# Designing a minibinder against a bacterial cytidyltransferase-like protein

How can one small protein satisfy a surface that is partly oily, partly charged and built largely from loops? That is the problem posed by this site on a bacterial cytidyltransferase-like domain-containing protein. Exposed aromatic rings lie among basic and acidic side chains, so a binder must cover nonpolar surface without leaving buried charges unpaired.

All structures and binding outcomes here are computational estimates, and none has been measured.

Target sequence: MTKPWGMVHGRFQPFHNEHFDYVLRGLSRCHNLVVGITNPEPSEYIAQPESQHRHQPDANLYSFFQRVQMVRQSLLDIGVHLDRVSFVPFHIFTPEKWEFYLPDAKATTQFVRVFSPWEEKKVQLFRNYGFQIEILDRGATKNVEGTGVRNLMLSGGDWRSKVPTGTAIVIDRIEQGLL

Starting minibinder, 77 residues: SFNPRIWFDSPEEFEAFLQFARDHGVDPALFTEPTEESKRIFEKTSQAFLAERAGGPYVSADDDDEEDPFDFLKRLR

The predicted pose of the binder on its target:
């Protein structure tokens, strides 16, 4: 039985090509997709001044709003009708907040990829809360990682080939003070 | 509210997690504080704990390609 709602989630710092594949696979399996952005209010770093050392990229570069723009622009670029897509903050460690942002759990399928024991715990938590679960991948290999993208950005390397064009457009606007 | 216990299958596993945290210089009292920093510390500590019990390196499917959780814990101390 097809569920009316599907959900994917991630930090998206930044939104890159493996994230985009994940989002598109979720979108192809439901009528309406919720994109949950985890760590929506980025944590503070104790005694860590920003940009003191350009060789250690900041894992919390972009705001919730900026990450939403990366995903939105990437979907628009390939003709996705955004009426099918909702963007929400996802407080993964505070399930009592989920009812404020998410559709009814019984009508929602969580699309997950499972590569480690950590994701197995997430699946258990989602199932216990009442979500349906669809596992998209099991394995240990990823082609693009956010840390790798951030390192290329810091070094002036080819980070653009690792992200959707929409992400690059948004990042350029942020760098120009326009977003 | 933030409830770290629900992430573990048994009281024994949760107690092992708490001891793992202490062994790595993380005060478990942090896990009763609902701040974004304490949630982040909990996440990385849980990732390290589960990786150690599984005997393998950390790998994240959601591209939470953050720092290796053991390296993260070293920076806290």
């Amino acid at each position: 039985m097809t569920k009316p709602w599907g959900m994917v989630h991630g930090r998206f710092q930044p939104f890159h090509n493996e994230h985009f594949d994940y989002v598109l696979r979720g979108l192809s399996r439901c009528h309406n997709l919720v994109v949950g952005i985890t760590n929506p209010e980025p944590s503070e770093y104790i005694a860590q001044p920003e940009s003191q050392h350009r060789h250690q990229p900041d894992a919390n570069l972009y705001s919730f709003f900026q990450r939403v723009q990366m995903v939105r622009q990437s979907l628009l670029d390939i003709g996705v009708h955004l009426d099918r897509v909702s963007f929400v903050p996802f407080h993964i460690f505070t399930p009592e907040k989920w009812e404020f942002y998410l559709p009814d759990a019984k009508a929602t399928t969580q699309f997950v990829r499972v590569f480690s024991p950590w994701e197995e715990k997430k699946v258990q938590l989602f199932r216990n809360y009442g979500f349906q679960i669809e596992i998209l991948d099991r394995g240990a290999t990823k082609n693009v990682e956010g840390t790798g993208v951030r390192n290329l950005m810091l070094s002036g390397g080819d980070w653009r080939s690792k992200v959707p064009t929409g992400t690059a457009i948004v990042i350029d606007r942020i760098e120009q003070g326009l977003l | 509210s933030f409830n770290p216990r629900i992430w573990f299958d048994s009281p024994e596993e949760f107690e092992a997690f708490l001891q793992f945290a202490r062994d790595h210089g993380v005060d478990p009292a942090l896990f009763t504080e609902p701040t974004e920093e304490s949630k982040r510390i909990f996440e990385k500590t849980s990732q390290a704990f589960l990786a150690e019990r599984a005997g393998g390196p950390y790998v994240s499917a959601d591209d939470d390609d953050e720092e290796d959780p053991f390296d993260f814990l070293k920076r806290l101390r």

Every change is made in the binder. Each candidate is built from and compared with the parent, the best design up to that point.

## Candidate 1

Q: What does N3D/D65P, a pair of loop changes, do?

A: Predicted affinity is lower, and the parent stays. Binder D65 formed a salt bridge with target R150 and backbone hydrogen bonds to T147 and R150, whereas P65 only grazes R11 and R150. Proline has neither a charge nor a backbone NH, which may explain the loss. However, D3 also gives up a faint touch on target F93, and the pose shifts.

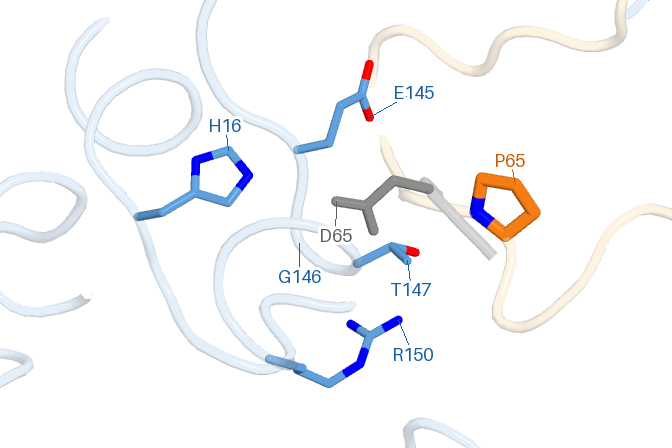
D65P near target T147 and R150, with the old side chain gray, the new one orange and target residues blue. Each close-up shows one of several predicted models, with close polar atoms joined by dashes; a bond that most other predictions lack is treated as absent in the text.

## Candidate 2

Q: How does F8A/F42Y fare, with changes in a loop and helix 2?

A: It is a far poorer predicted binder and is dropped. In the parent, binder F8 brushes target K121 and F42 rests against target F93. The candidate cannot be placed reliably on the target, so there are no new contacts to explain the result.

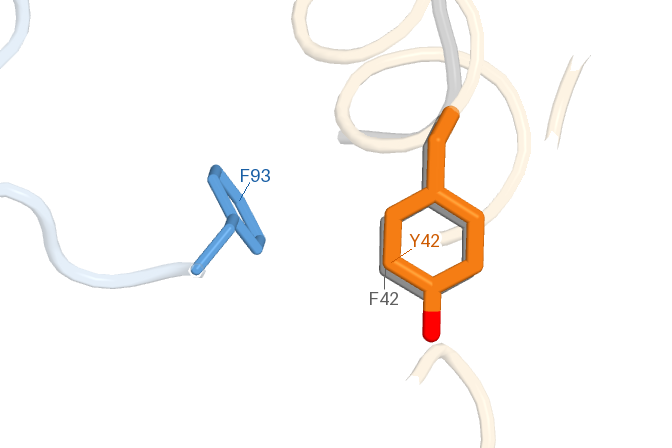
F42Y beside target F93, with the candidate overlaid on the parent's pose.

## Candidate 3

Q: What follows from E37D/R40Y in helix 2?

A: Predicted binding is improved, and this becomes the parent. Binder R40 sat near target R11, positive against positive, while Y40 lies against target S43, Y45 and I46. Binder E37 hardly reached this loop, but D37 hydrogen-bonds to target S43 and the E44 backbone and contacts Y45, despite the nearby charge of E44. Less repulsion and a closer fit probably both help, outweighing the lost salt bridge between binder D65 and target R150.

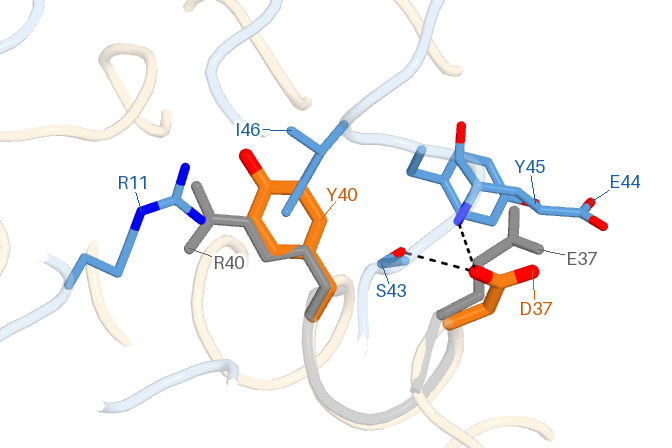
E37D/R40Y with target R11, S43, E44, Y45 and I46.

## Candidate 4

Q: What is the effect of the loop change E66L?

A: Predicted affinity is higher, and L66 is carried forward. Binder E66 lay against target R11. Leucine keeps that contact, reaches target I46 and L61, and adds a backbone hydrogen bond to R150. This single change suggests that, even beside an arginine, the spot suits a hydrocarbon side chain better than a carboxylate.

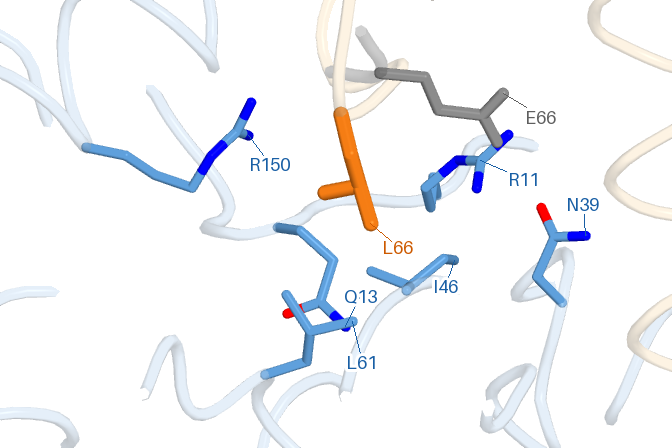
E66L among target R11, I46, L61 and R150.

## Candidate 5

Q: How does L66I/R75Q, in the loop and helix 3, compare?

A: Predicted binding is reduced, so the parent stands. Binder I66 touches target R11 and Q13 and makes backbone hydrogen bonds to T147 and R150, but misses I46 and L61. Isoleucine branches closer to the backbone than leucine and may fit that patch less well. Q75 also loses arginine's light touch on target Y45, so the cause remains uncertain.

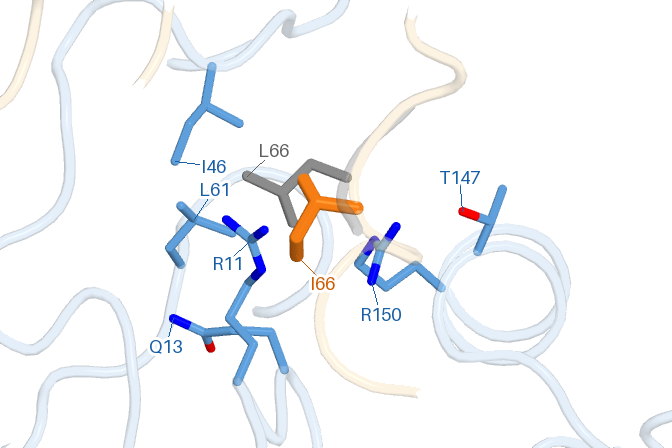
L66I with target R11, Q13, I46, L61, T147 and R150.

## Candidate 6

Q: What happens with W7T/D64Y, both in loops?

A: The pair is predicted to destabilize the complex greatly and is discarded. Binder W7 spread across target I92, F93, W118, K121, K122 and L125, while the small T7 reaches only K121. Binder Y64 trades aspartate's hydrogen bonding with target R11 for packing against H16, E145 and G148. Uncovering the aromatic patch is a plausible cost, though either change could contribute.

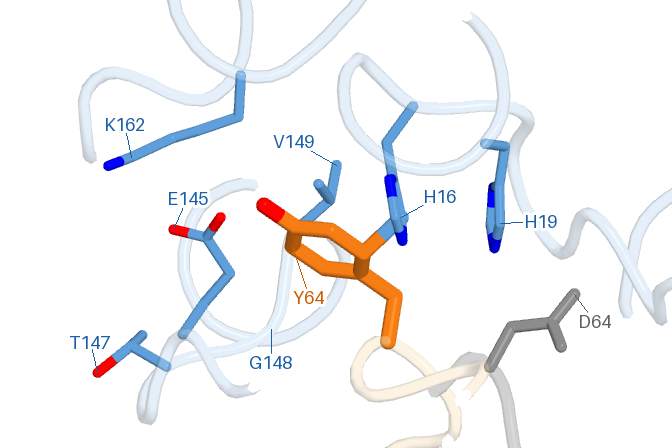
D64Y near target H16, E145 and G148.

## Candidate 7

Q: Where does E13Q/Q47V, in helices 1 and 2, lead?

A: Predicted affinity is much lower, and neither change is kept. Binder E13's salt bridge to target K121 becomes a hydrogen bond from neutral Q13, while V47 contacts target W118 as Q47 did. The pose shifts, and binder D37 loses its hydrogen bond to target S43. Removing the charge that complements K121 may account for part of the drop.

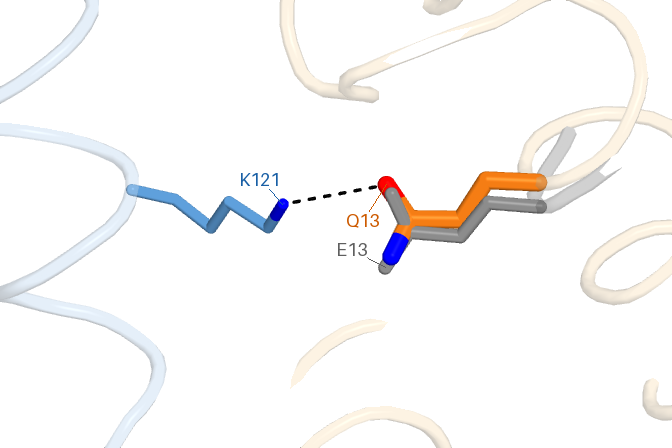
E13Q beside target K121.

## Candidate 8

Q: What does F72E/L76H do in helix 3?

A: Predicted binding is sharply reduced, leaving the parent in place. Binder F72 and L76 both leaned on target Y45. H76 still does, but E72 merely skims target Q56, and binder L66 loses contact with target R11. A tyrosine ring probably prefers the original nonpolar neighbors to these polar ones.

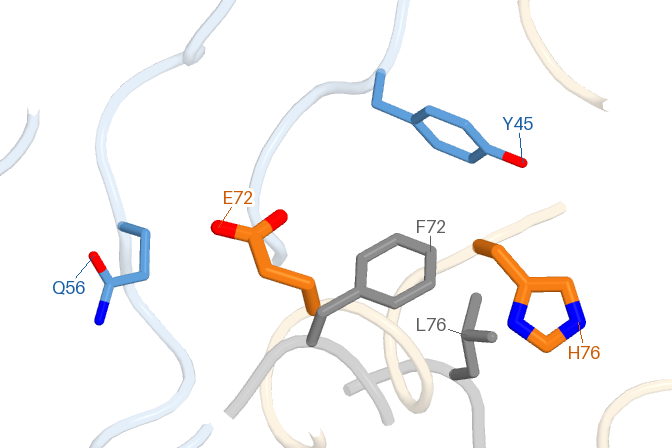
F72E/L76H near target Y45 and Q56, with the parent overlaid on the new pose.

## Candidate 9

Q: How do the loop changes F2L/V59K turn out?

A: The candidate is a much poorer predicted binder and is set aside. Binder L2 contacts target F93 as F2 did, though without a ring. Binder K59 exchanges valine's packing against target F115 for a backbone hydrogen bond to S116, and binder E36 and D37 lose contacts with target S43. Poorer coverage of the aromatic residues may be responsible.

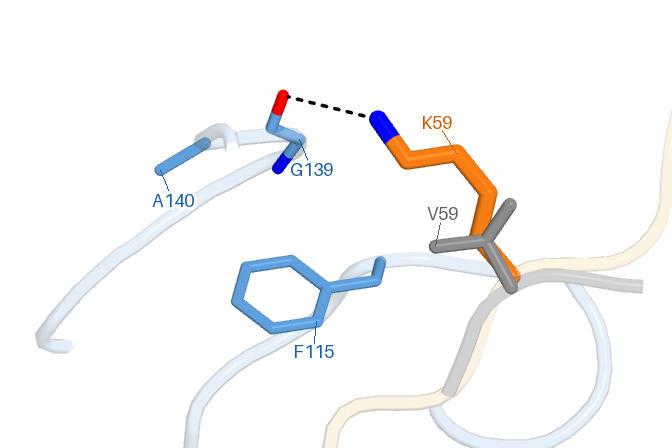
V59K near target F115, G139 and A140.

## Candidate 10

Q: What comes of E43Y/L76H, in helices 2 and 3?

A: Predicted affinity is far lower, and the parent is retained. Binder Y43 lies against target F93 and W118 as E43 did, but cannot keep its salt bridge to R11. This time H76 has no lasting contact with target Y45. The ring at 43 seems to forfeit a charge pair without finding new partners, although its effect cannot be separated from that of L76H.

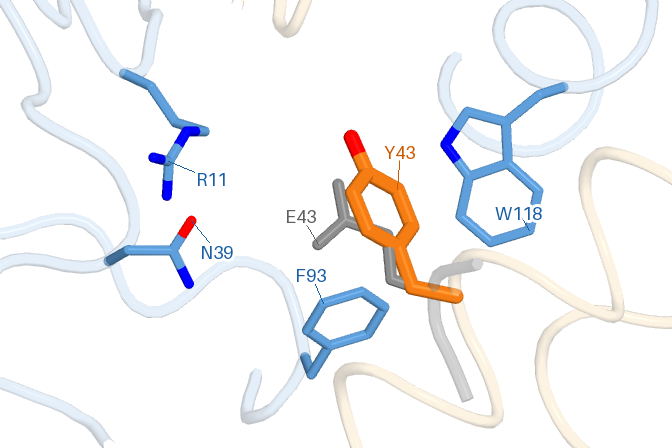
E43Y with target R11, F93 and W118.

## Candidate 11

Q: What about K39I/L76R, also in helices 2 and 3?

A: These changes are predicted to destabilize the complex strongly and go no further. Binder I39 keeps lysine's contact with target F93 and removes a positive charge near K97. Binder R76 touches target Y45, as leucine did, and adds a hydrogen bond to it. These local contacts do not explain the drop. Elsewhere, binder E43 loses its salt bridge to target R11, and L66 comes away from R11 and I46.

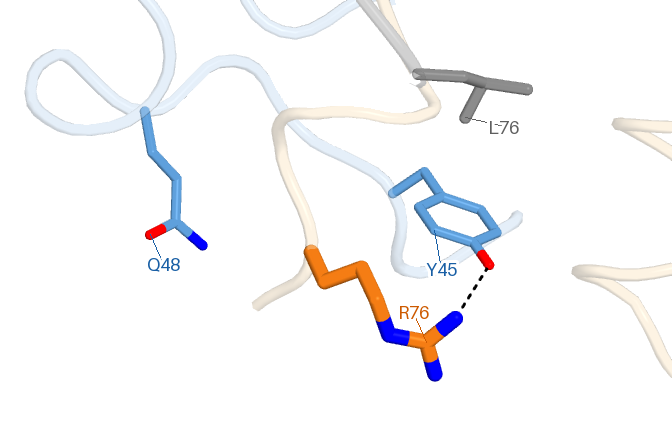
L76R near target Y45 and Q48, with the parent overlaid on the new pose.

## Candidate 12

Q: How does E13Y/K74D, in helices 1 and 3, perform?

A: Predicted binding is greatly reduced, so the parent remains. Binder Y13 loses the salt bridge to target K121 and finds no stable replacement. Position 74 has no consistent target contact with either residue. Together with E13Q, this suggests a need for an acid at 13, though the charge reversal at 74 could act indirectly.

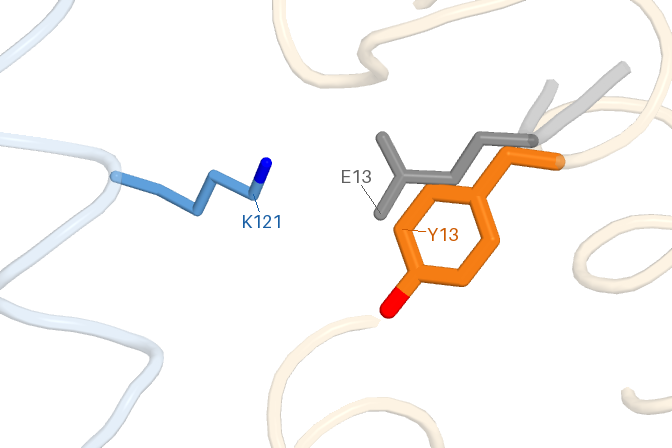
E13Y beside target K121.

## Candidate 13

Q: What does Y40I in helix 2 do?

A: Predicted affinity is lower, and Y40 stays. Tyrosine covered target S43 and I46, whereas isoleucine reaches only I46. Binder L66 also loses its contact with target I46 and its backbone hydrogen bond to R150. Being nonpolar is apparently not enough here, and the ring's breadth may help seat neighboring residues too.

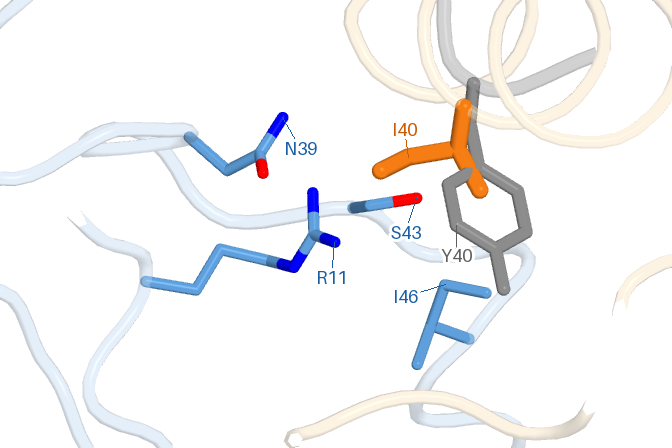
Y40I with target R11, N39, S43 and I46.

## Candidate 14

Q: What results from W7F/K39F, in a loop and helix 2?

A: This is a better predicted binder and becomes the parent. Binder F7 covers less than tryptophan but still meets target F93, W118 and K121. Binder F39 removes the positive charge near target K97 and extends from F93 to H91 and T94, while binder E36 gains a hydrogen bond to target H91. I39 also removed that charge, in a much poorer predicted binder, so the ring's reach may matter more. Neither change can be credited alone.

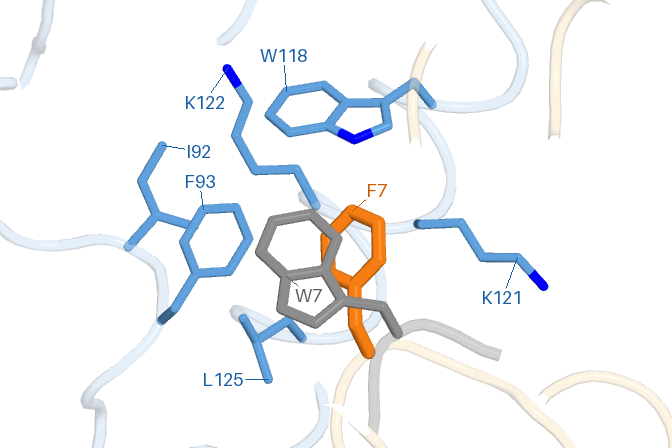
W7F among target I92, F93, W118, K121, K122 and L125.

## Candidate 15

Q: How does E36D/D64Y, in helix 2 and a loop, fare?

A: Predicted binding is reduced, and the pair is not kept. Binder E36 hydrogen-bonded to target N39 and H91, but D36, one carbon shorter, makes no persistent contact. Binder Y64 settles against target H16, where D64 had only glancing contacts with R11, F12 and H19. The pose shifts, and binder D37 loses its hydrogen bonds. Insufficient reach at 36 is plausible, although both candidates carrying D64Y have lower predicted affinity.

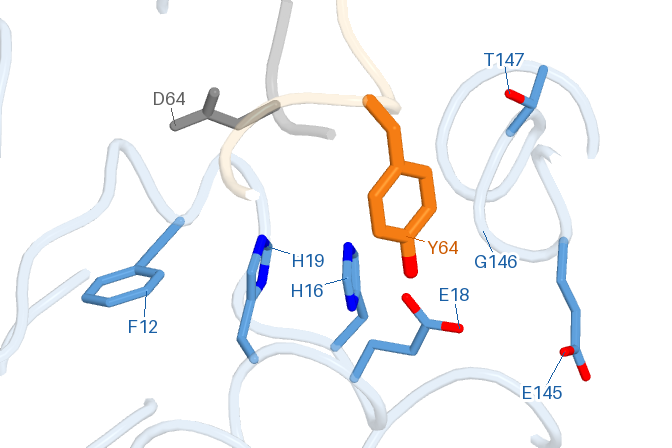
D64Y near target F12, H16 and H19.

## Candidate 16

Q: What is the effect of E36N/R75Y, in helices 2 and 3?

A: Predicted affinity is much lower, and the parent stays. Binder N36, short like aspartate, loses the hydrogen bonds to target N39 and H91 and scarcely reaches E41. Binder R75 hydrogen-bonded to the target Y45 backbone and touched A47. Y75 instead contacts I46 and Q56 and pairs backbones with A47. Binder F39 also leaves target H91 and T94, so shortening residue 36 may unsettle its neighbors.

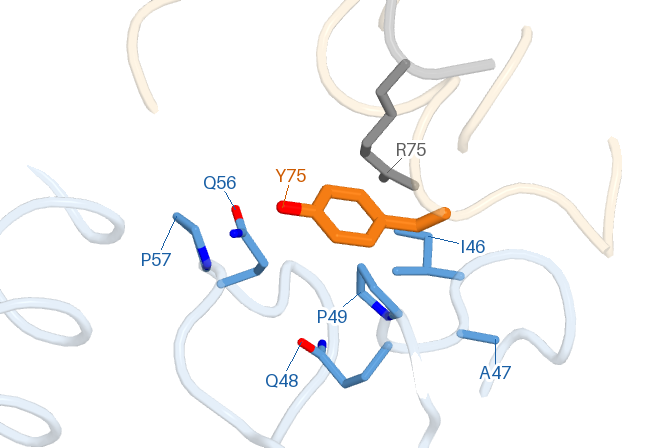
R75Y near target I46, A47 and Q56, with the parent overlaid on the new pose.

## What this target wants from a binder

The best design is candidate 14, which carries W7F/E37D/K39F/R40Y/E66L. It is a far better predicted binder than the start, with a confidently modelled interface.

Final sequence: SFNPRIFFDSPEEFEAFLQFARDHGVDPALFTEPTEDSFYIFEKTSQAFLAERAGGPYVSADDDDLEDPFDFLKRLR

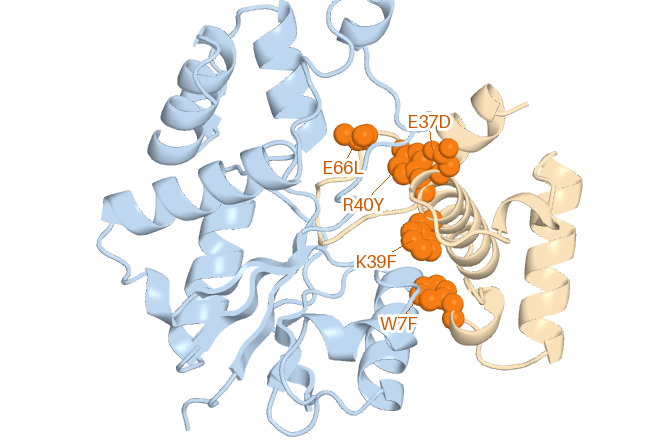
The final complex, with the target pale blue, the binder pale orange and side chains that differ from the start as orange spheres.

The predictions favor broad cover of target F93 and W118, supplied by aromatic rings at binder positions 2, 7, 39 and 42 and by L50. They also favor nonpolar contact with target Y45 and I46, through a ring at binder 40 and leucines at 66 and 76. Binder V59 covers target F115.

Polar groups appear to need both the right charge and the right length. Binder D9 and E13 pair with target K121, E43 and D65 with R11, and D62 with R113 and K122. A long glutamate at binder 36 reaches target N39 and H91, while a short aspartate at 37 fits the loop around S43.

The predictions argue against a positive charge at binder 40, proline at 65, small or polar replacements for the nonpolar contacts, shortening residue 36, and removing the acids at 13 and 43. The evidence is most direct for L66 and Y40, each tested by a single change. The other preferences are inferred from paired changes or modelled contacts.